The target, a TraB/GumN family protein, had this sequence: MRRWMLPVLFLALAALSPSAGAAPADVEVMIVGTYHMANPGRDIHNAHADDVLAPRRQRELADVAAHLARFEPTRVAVEWPADLAATRYAAYLGGTLGESRNEVVQLGFRLAKLAGLREVDGLDVEGDFPYAAVETYAKAHGQQAILADANAQVEAFVRAMQAKIDADTVADVLRFLNDPARIARDNAFYRQMLRIGAGAQQPGVDLLTDWYKRNFAICANLVQRARAGDRVVVFYGAGHAFLLRQCVQEMPGYRLVEANGYLP

Our starting point was this 73-residue minibinder: MITKEDVYEFFASRVLRMIKNRKLPPSAVESISIFKKRVMASDLSQSEVTEHMDYLYNLDDLEFIMYVREVQK

Here is the predicted structure of the unmutated complex.
Amino acid sequence: MRRWMLPVLFLALAALSPSAGAAPADVEVMIVGTYHMANPGRDIHNAHADDVLAPRRQRELADVAAHLARFEPTRVAVEWPADLAATRYAAYLGGTLGESRNEVVQLGFRLAKLAGLREVDGLDVEGDFPYAAVETYAKAHGQQAILADANAQVEAFVRAMQAKIDADTVADVLRFLNDPARIARDNAFYRQMLRIGAGAQQPGVDLLTDWYKRNFAICANLVQRARAGDRVVVFYGAGHAFLLRQCVQEMPGYRLVEANGYLP
Amino acid sequence: MITKEDVYEFFASRVLRMIKNRKLPPSAVESISIFKKRVMASDLSQSEVTEHMDYLYNLDDLEFIMYVREVQK
Repeated sequence: MRRWMLPVLFLALAALSPSAGAAPADVEVMIVGTYHMANPGRDIHNAHADDVLAPRRQRELADVAAHLARFEPTRVAVEWPADLAATRYAAYLGGTLGESRNEVVQLGFRLAKLAGLREVDGLDVEGDFPYAAVETYAKAHGQQAILADANAQVEAFVRAMQAKIDADTVADVLRFLNDPARIARDNAFYRQMLRIGAGAQQPGVDLLTDWYKRNFAICANLVQRARAGDRVVVFYGAGHAFLLRQCVQEMPGYRLVEANGYLP
Repeated sequence: MITKEDVYEFFASRVLRMIKNRKLPPSAVESISIFKKRVMASDLSQSEVTEHMDYLYNLDDLEFIMYVREVQK
């Protein structure tokens, strides 16, 4: 009898035993890119606030939560530090949080409560963003037009989003923000930063590196909490969607689920 | 209880910190006095002051940079 045949046979049988835990069940992650629902613009910033506490918006948010709940989440994760998310969710469940227009509350906590979850994961971390170095270099080296074009793209996105908020339902705004093709195009601002710099001076690379580092740290918080069989809904500002989706797609044992398949 | 002064101080502190950390240019300091005047002159309710703080707290660095630029316009 060949000596390798016995070990190969036992390994094959162990690998075919799904209950042996040789490979964890997939972690399924839905990334829901969000917008800021609170808007203080009446007096400081000439943006006009939509009132998400209005009865129509509350019905739309309830409908969104009901559709997202069909995913059967076992975890909800949000764009707050862990301690803040935990403290505020406990207050939300206890009825002591008070009124809030914040999208973490209006989407994240609403869904978590509807799903019967006792906890909400706060994934946020601080990071660097050396934008002033990018501006200084661009001005000193005749690259201002590159930066102006990138800024104009951000301003156009903000206008398009505001037009959606003014005219459409919460679900329609979320569908706009969570369209995969749009998410890929919106990442172009960060890619344009690669054009700012030369030789040993690479301020655009430095900014992009810090942006990646922060989003990997957010993703690390997710993957260190999730367990085999988890179904996670992550609510995060839409500007993070590209890198968070990429992290999930590249993570062994993880599967990205499209948010737009679970909206009214 | 969060006050208008708390909102102003949060904004001012973040602007100064971001200038120190080279995220904003030094000229962004001009936004601080403009913002103070607007907040202190506002007729915001207590709940609106609290929502304003939460809004500013949740801005990412790029979003906050753009917010400062709009204040200076």

Let's begin with the site. The binder's third helix lay along target residues H36, A38, P40 and I44 and reached across to W80 and R101. Its fourth helix met the target's aromatic F129, Y131 and F189, while a binder loop ran beside the target's backbone around A132. Every structure and outcome you will hear about was computed, and none was measured.

Mutations always refer to the binder. Each candidate was built on, and compared with, the best design up to that point, which I'll call the baseline.

## Candidate 1: L44H and I65M

The binder's L44, in a loop, only grazed target R42 and D43, while I65, in the fourth helix, rested against target F129 and Y131. With histidine and methionine in their places, the binder was predicted to underperform the baseline, and both were dropped.

No reliable pose emerged. Flexible methionine may have fitted the aromatic patch less snugly than branched isoleucine, but we cannot separate the two mutations.

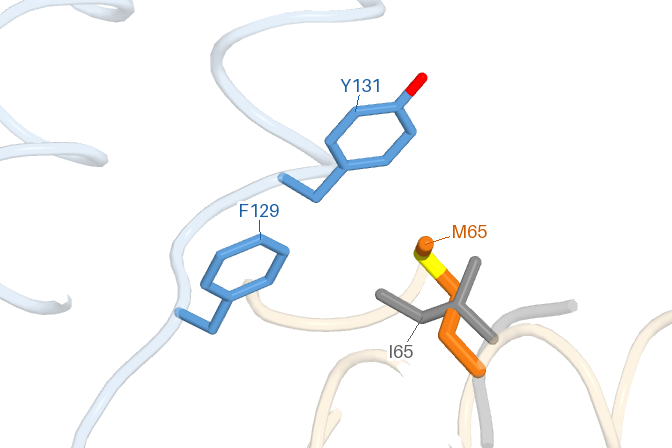
I65M beside target F129 and Y131, with the old side chain in gray, the new one in orange and target residues in blue. Dashes in these pictures mark polar contacts in a single prediction; only those that persist from model to model count as bonds in the text.

## Candidate 2: E51D

In the third helix, E51 leaned against target R101, and E51D shortened it by one carbon while keeping the charge. Set against the baseline, this variant ranked higher for predicted binding and became the new baseline.

D51 formed a salt bridge with target R101, hydrogen-bonded to its backbone and touched S100. Nearby, the binder's S47 gained a hydrogen bond to target E99 and its Y57 met target W80 and P81, although its V39 lost its packing against target I44. The shorter side chain probably held the carboxylate where it could engage both the charge and the backbone of the arginine.

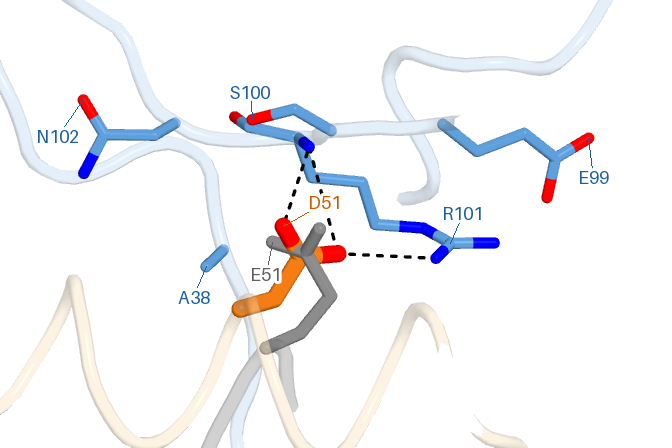
E51D among target A38, S100, R101 and N102.

## Candidate 3: R22E, L24F and L62Y

In the binder loop, R22 shared a backbone hydrogen bond with target A132, which L24 merely brushed. In the fourth helix, L62 nestled against target F129, F189 and Y190. Predicted binding after the three mutations was weaker, so the baseline stood.

E22 and F24 hardly reached A132. Y62 found target Y131 and V154 and hydrogen-bonded to N151, but the binder's I65 came off target F129, and its M66 came off V154. The larger ring may have displaced its neighbours, though the lost loop bond could also have mattered.

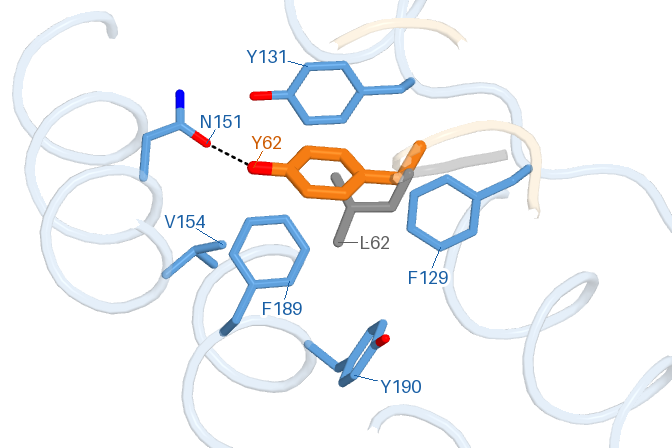
L62Y with target F129, Y131, N151, V154, F189 and Y190.

## Candidate 4: H52F, M66K and R69N

Here the binder's H52 touched target P40, M66 touched target V154, and R69 made a salt bridge with target E135. As far as binding went, the combination was predicted to be detrimental, and it was set aside.

F52 and K66 kept the old contacts, and K66 added a hydrogen bond to target N151, but N69 had no lasting partner. Losing the salt bridge was one plausible cost, and putting a charge beside hydrophobic V154 was another.

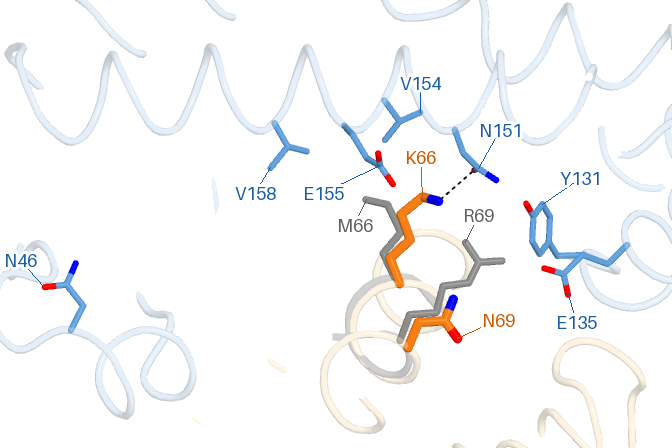
M66K and R69N near target Y131, E135, N151 and V154.

## Candidate 5: Y55D, N58R and D61H

The binder's Y55 covered target H36, A38 and P40. Its N58 hydrogen-bonded to target W80, N102 and the backbone of E79, and its D61 sat against target F129. The mutated binder was predicted to underperform the baseline by a wide margin and was discarded.

It could not be placed with confidence. Trading a broad ring for a small acid, and a compact amide for a long cation, probably disrupted both packing and hydrogen bonding, though no single mutation can be blamed.

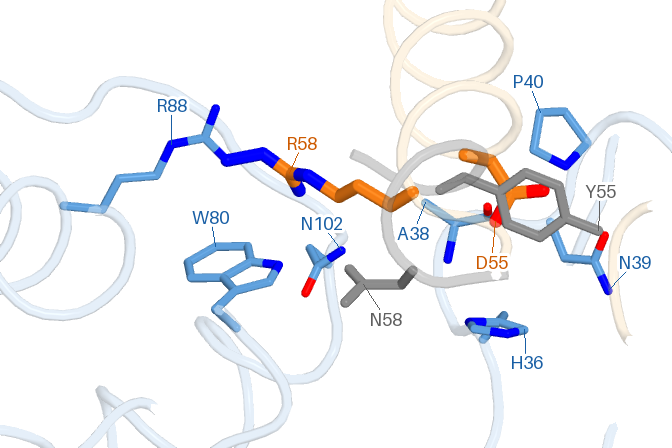
N58R and Y55D with target H36, A38, P40, W80 and N102.

## Candidate 6: D54K and R69F

Both original residues made salt bridges, the binder's D54 with target R88 and its R69 with target E135. D54 also touched target N102. Compared with the baseline, the variant ranked far lower for predicted binding and went no further.

There was no trustworthy pose, but chemistry suggests a reason: lysine would face a like charge in R88, and phenylalanine has no charge to offer E135.

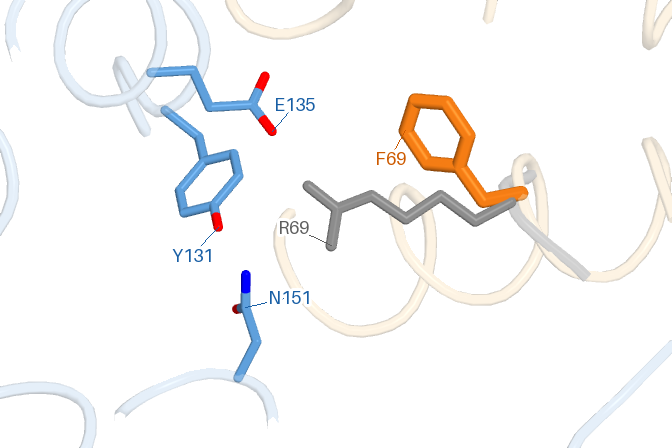
R69F, laid onto the earlier design's pose, near target Y131, E135 and N151.

## Candidate 7: L44M, E48D and L62A

The binder's L44 had no stable contact and its E48 only skimmed target R101, whereas L62 lay against target F129, F189 and Y190. Binding after these mutations was computed to be weaker, and the baseline was kept.

The modelled arrangement was uncertain. My suspicion falls on L62A, since alanine would leave a gap against those rings, but it was not tested alone.

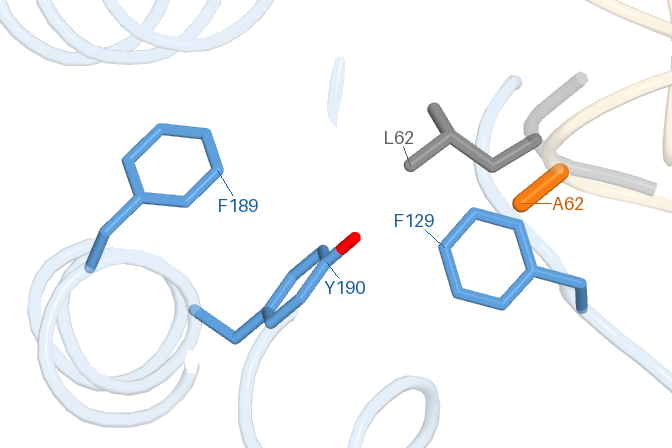
L62A facing target F129, F189 and Y190.

## Candidate 8: M53R, Y57L and D61P

In the third helix, M53 had no regular partner and Y57 touched target W80, P81 and L84. D61, at the start of the fourth helix, touched target F129. For binding, this set was predicted to be beneficial, and all three mutations joined the baseline.

L57 retained W80 and P61 retained F129. Proline often suits a helix's first turn, and it offered that ring a nonpolar surface, which may explain the gain. Yet R53 sat near the like charge of target R88, and the binder's K23 lost a hydrogen bond to the backbone of target G127, so not every change necessarily helped.

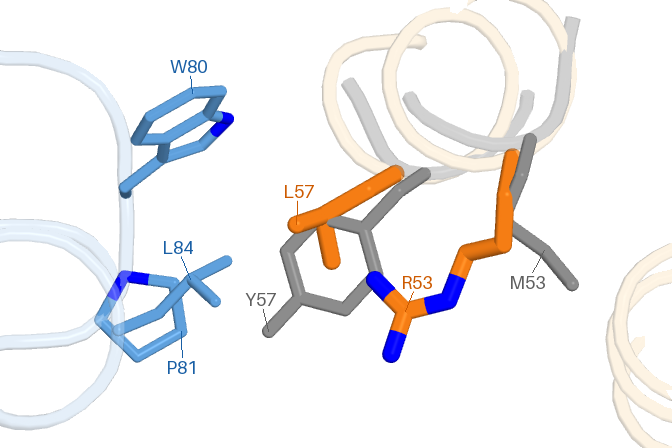
Y57L and M53R near target W80, P81 and L84.

## Candidate 9: R17G

R17, in the binder's first helix, made no persistent contact with the target. With glycine there, the binder was predicted to perform about like the baseline, so arginine stayed.

G17 had no steady contact either, although the binder's K23 regained its bond to target G127. This side chain apparently contributed little to the interface.

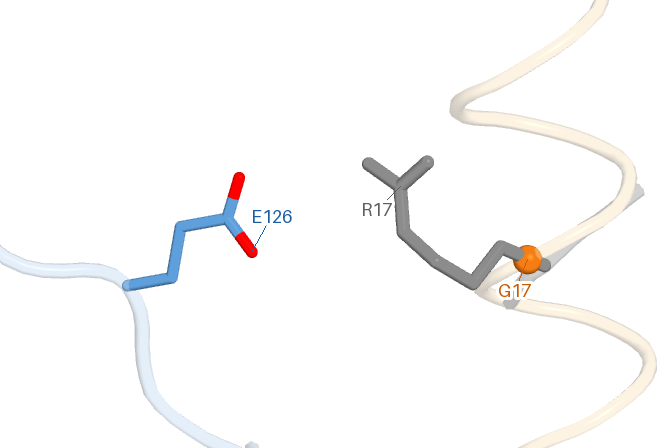
R17G with target E126.

## Candidate 10: D51E, D54E and L62F

Each mutation enlarged a side chain while preserving its character. The binder's D51 held target R101, its D54 paired with target R88 and touched W80 and N102, and its L62 met target F129, V154 and F189. Against the baseline, the variant ranked much lower for modelled binding and was not kept.

No dependable pose was found. Position 51 had already favored the shorter acid, and the other enlargements may have added strain. Preserving charge and hydrophobicity was evidently not enough.

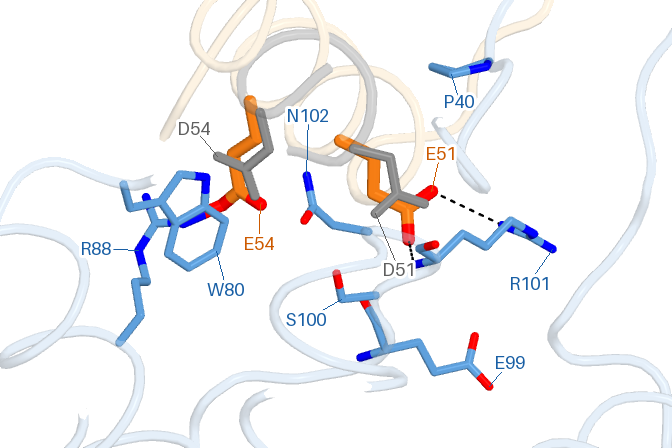
D51E and D54E among target W80, R88, R101 and N102.

## Candidate 11: V39L, D54S and P61I

V39, in the binder's second helix, scarcely reached target I44, while D54 bridged to target R88 and P61 rested on target F129. Expected binding after these mutations was far weaker, leaving the baseline unchanged.

The complex was too uncertain to read contacts from. Serine would forfeit the salt bridge and isoleucine would give up proline's rigidity, and either could have contributed.

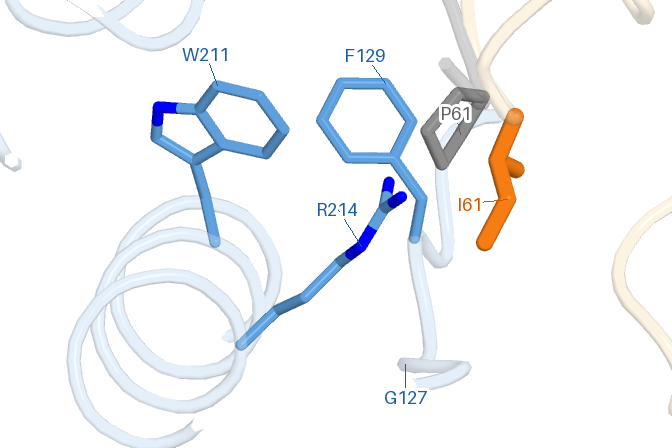
P61I beside target G127, F129, W211 and R214.

## Candidate 12: D51N

The binder's D51 touched target A38 and S100 and held R101 by both side chain and backbone. Asparagine offered nearly the same shape without the charge. For binding, this single mutation was predicted to be severely detrimental, so aspartate remained.

N51 still touched A38 and R101, but the salt bridge and backbone hydrogen bond were gone. The binder's N58 also lost its bond to target E79, and its L59 left target H36. Together with E51D, this suggested that the position needed both negative charge and short reach.

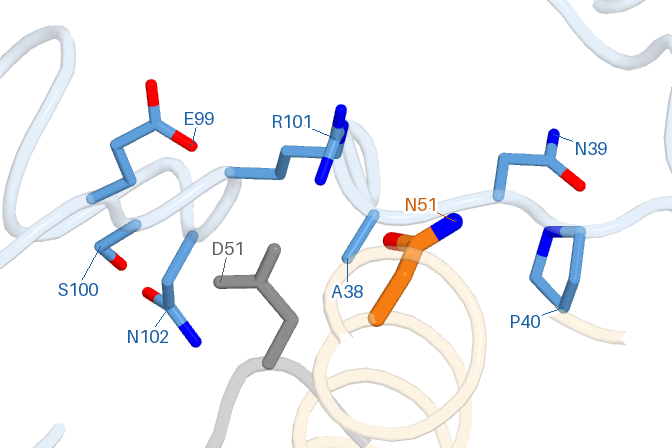
D51N with target A38, S100, R101 and N102.

## Candidate 13: S47E and E63F

S47, in the third helix, touched target E99, and E63, in the fourth, hydrogen-bonded to target H36. The resulting binder was predicted to underperform the baseline and was dropped.

E47 stayed against E99, putting acid beside acid. F63 turned to target V154, and the binder's L59 also lost H36, although its L62 gained target Y131. Leaving the histidine was a likely cost, perhaps compounded by charge repulsion.

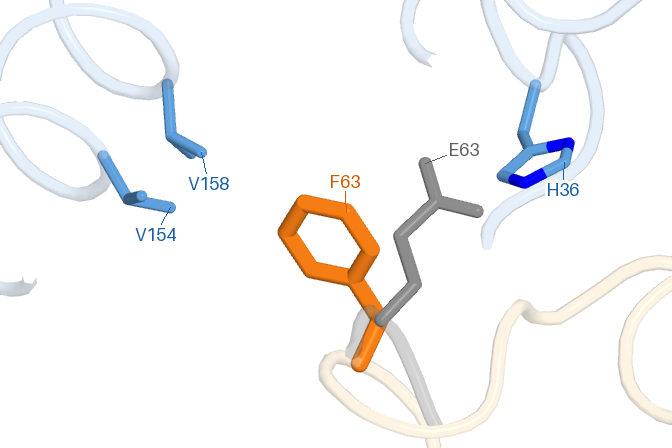
E63F with target H36, V154 and V158.

## Candidate 14: K23S and H52L

In the binder loop, K23 made a salt bridge with target D128 and lay along F129. In the third helix, H52 touched target P40 and I44. Compared with the baseline, this variant ranked far higher for predicted binding, and both mutations were carried forward.

S23 hydrogen-bonded to the target backbone at F129 and A132. The binder's N21 now bonded to target D128, and its R22 gained a backbone bond to target Y131 and contact with A133, while its D60 lost contact with target W211. L52 kept P40 and I44. Small serine may have let the loop settle closer, and leucine may have better suited its nonpolar partners, but neither was isolated.

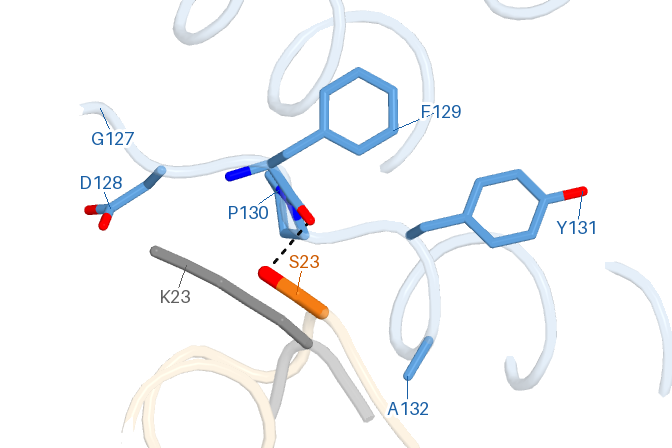
K23S alongside target G127 through A132.

## Candidate 15: D51S, L59P and E63R

The binder's D51 was paired with target R101, while L59 touched target H36 and E63 hydrogen-bonded to it. Modelled binding after these mutations was much weaker, and the baseline held.

S51 reached the backbone of target N39 but could form no salt bridge. P59 shifted to target E79, R63 found no stable partner, and the binder loop lost contacts with target D128 and A133. New bonds from the binder's S47 to R101 apparently could not offset these losses.

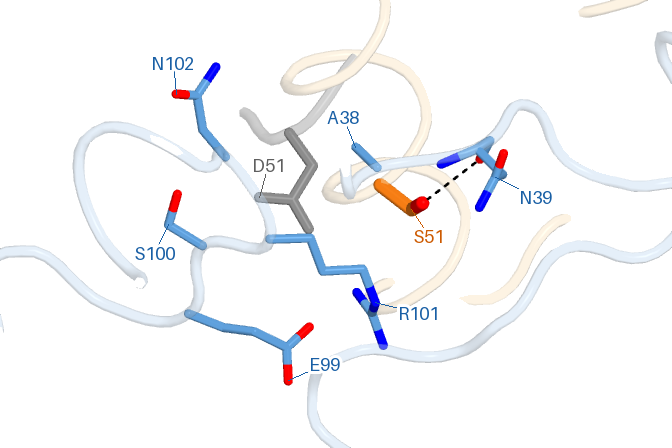
D51S near target A38, N39, S100 and R101.

## Candidate 16: R22K and P25H

The binder's R22 bonded backbone to backbone with target Y131, A132 and A133, and its P25 just brushed A132. As far as binding went, the pair was predicted to be roughly neutral and was not adopted.

K22 kept the bonds to A132 and A133 but lost Y131, while H25 leaned on A132 and hydrogen-bonded to target E135. The gain and loss may have cancelled.

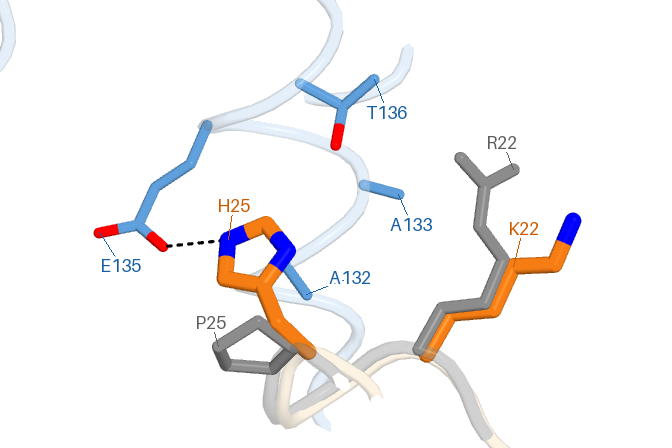
R22K and P25H beside target A132, A133, E135 and T136.

## The design and its lessons

The best design overall was candidate 14: MITKEDVYEFFASRVLRMIKNRSLPPSAVESISIFKKRVMASDLSQSEVTDLRDYLLNLDPLEFIMYVREVQK

It carried K23S, E51D, H52L, M53R, Y57L and D61P, ranked far above the start for predicted binding, and had a confidently modelled interface.

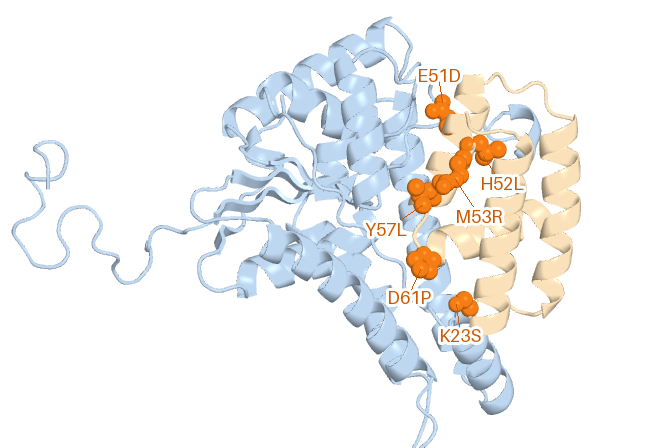
The whole final complex, with the target in pale blue, the binder in pale orange and side chains that differ from the start as orange spheres.

So what did this target want from a binder? Most clearly, the predictions favored aspartate at binder position 51, facing target R101. In single substitutions, glutamate did worse and asparagine far worse.

The remaining advice rests on combined mutations and is less certain. The predictions favored keeping complementary charges, with binder D54 opposite target R88 and binder R69 opposite target E135. They also favored hydrogen bonding from binder N58 to target E79, W80 and N102, and from binder E63 to target H36. For packing, they favored binder L52 and Y55 around target P40, and binder P61, L62 and I65 around target F129. In the loop, they favored a small serine at position 23, bonded to the target's backbone.

On these predictions, the things to avoid were lengthening or neutralizing the acids at 51 and 54, reversing the charge at 54, replacing L62 with alanine or an aromatic ring, and giving up the polar partners of target H36 and E135.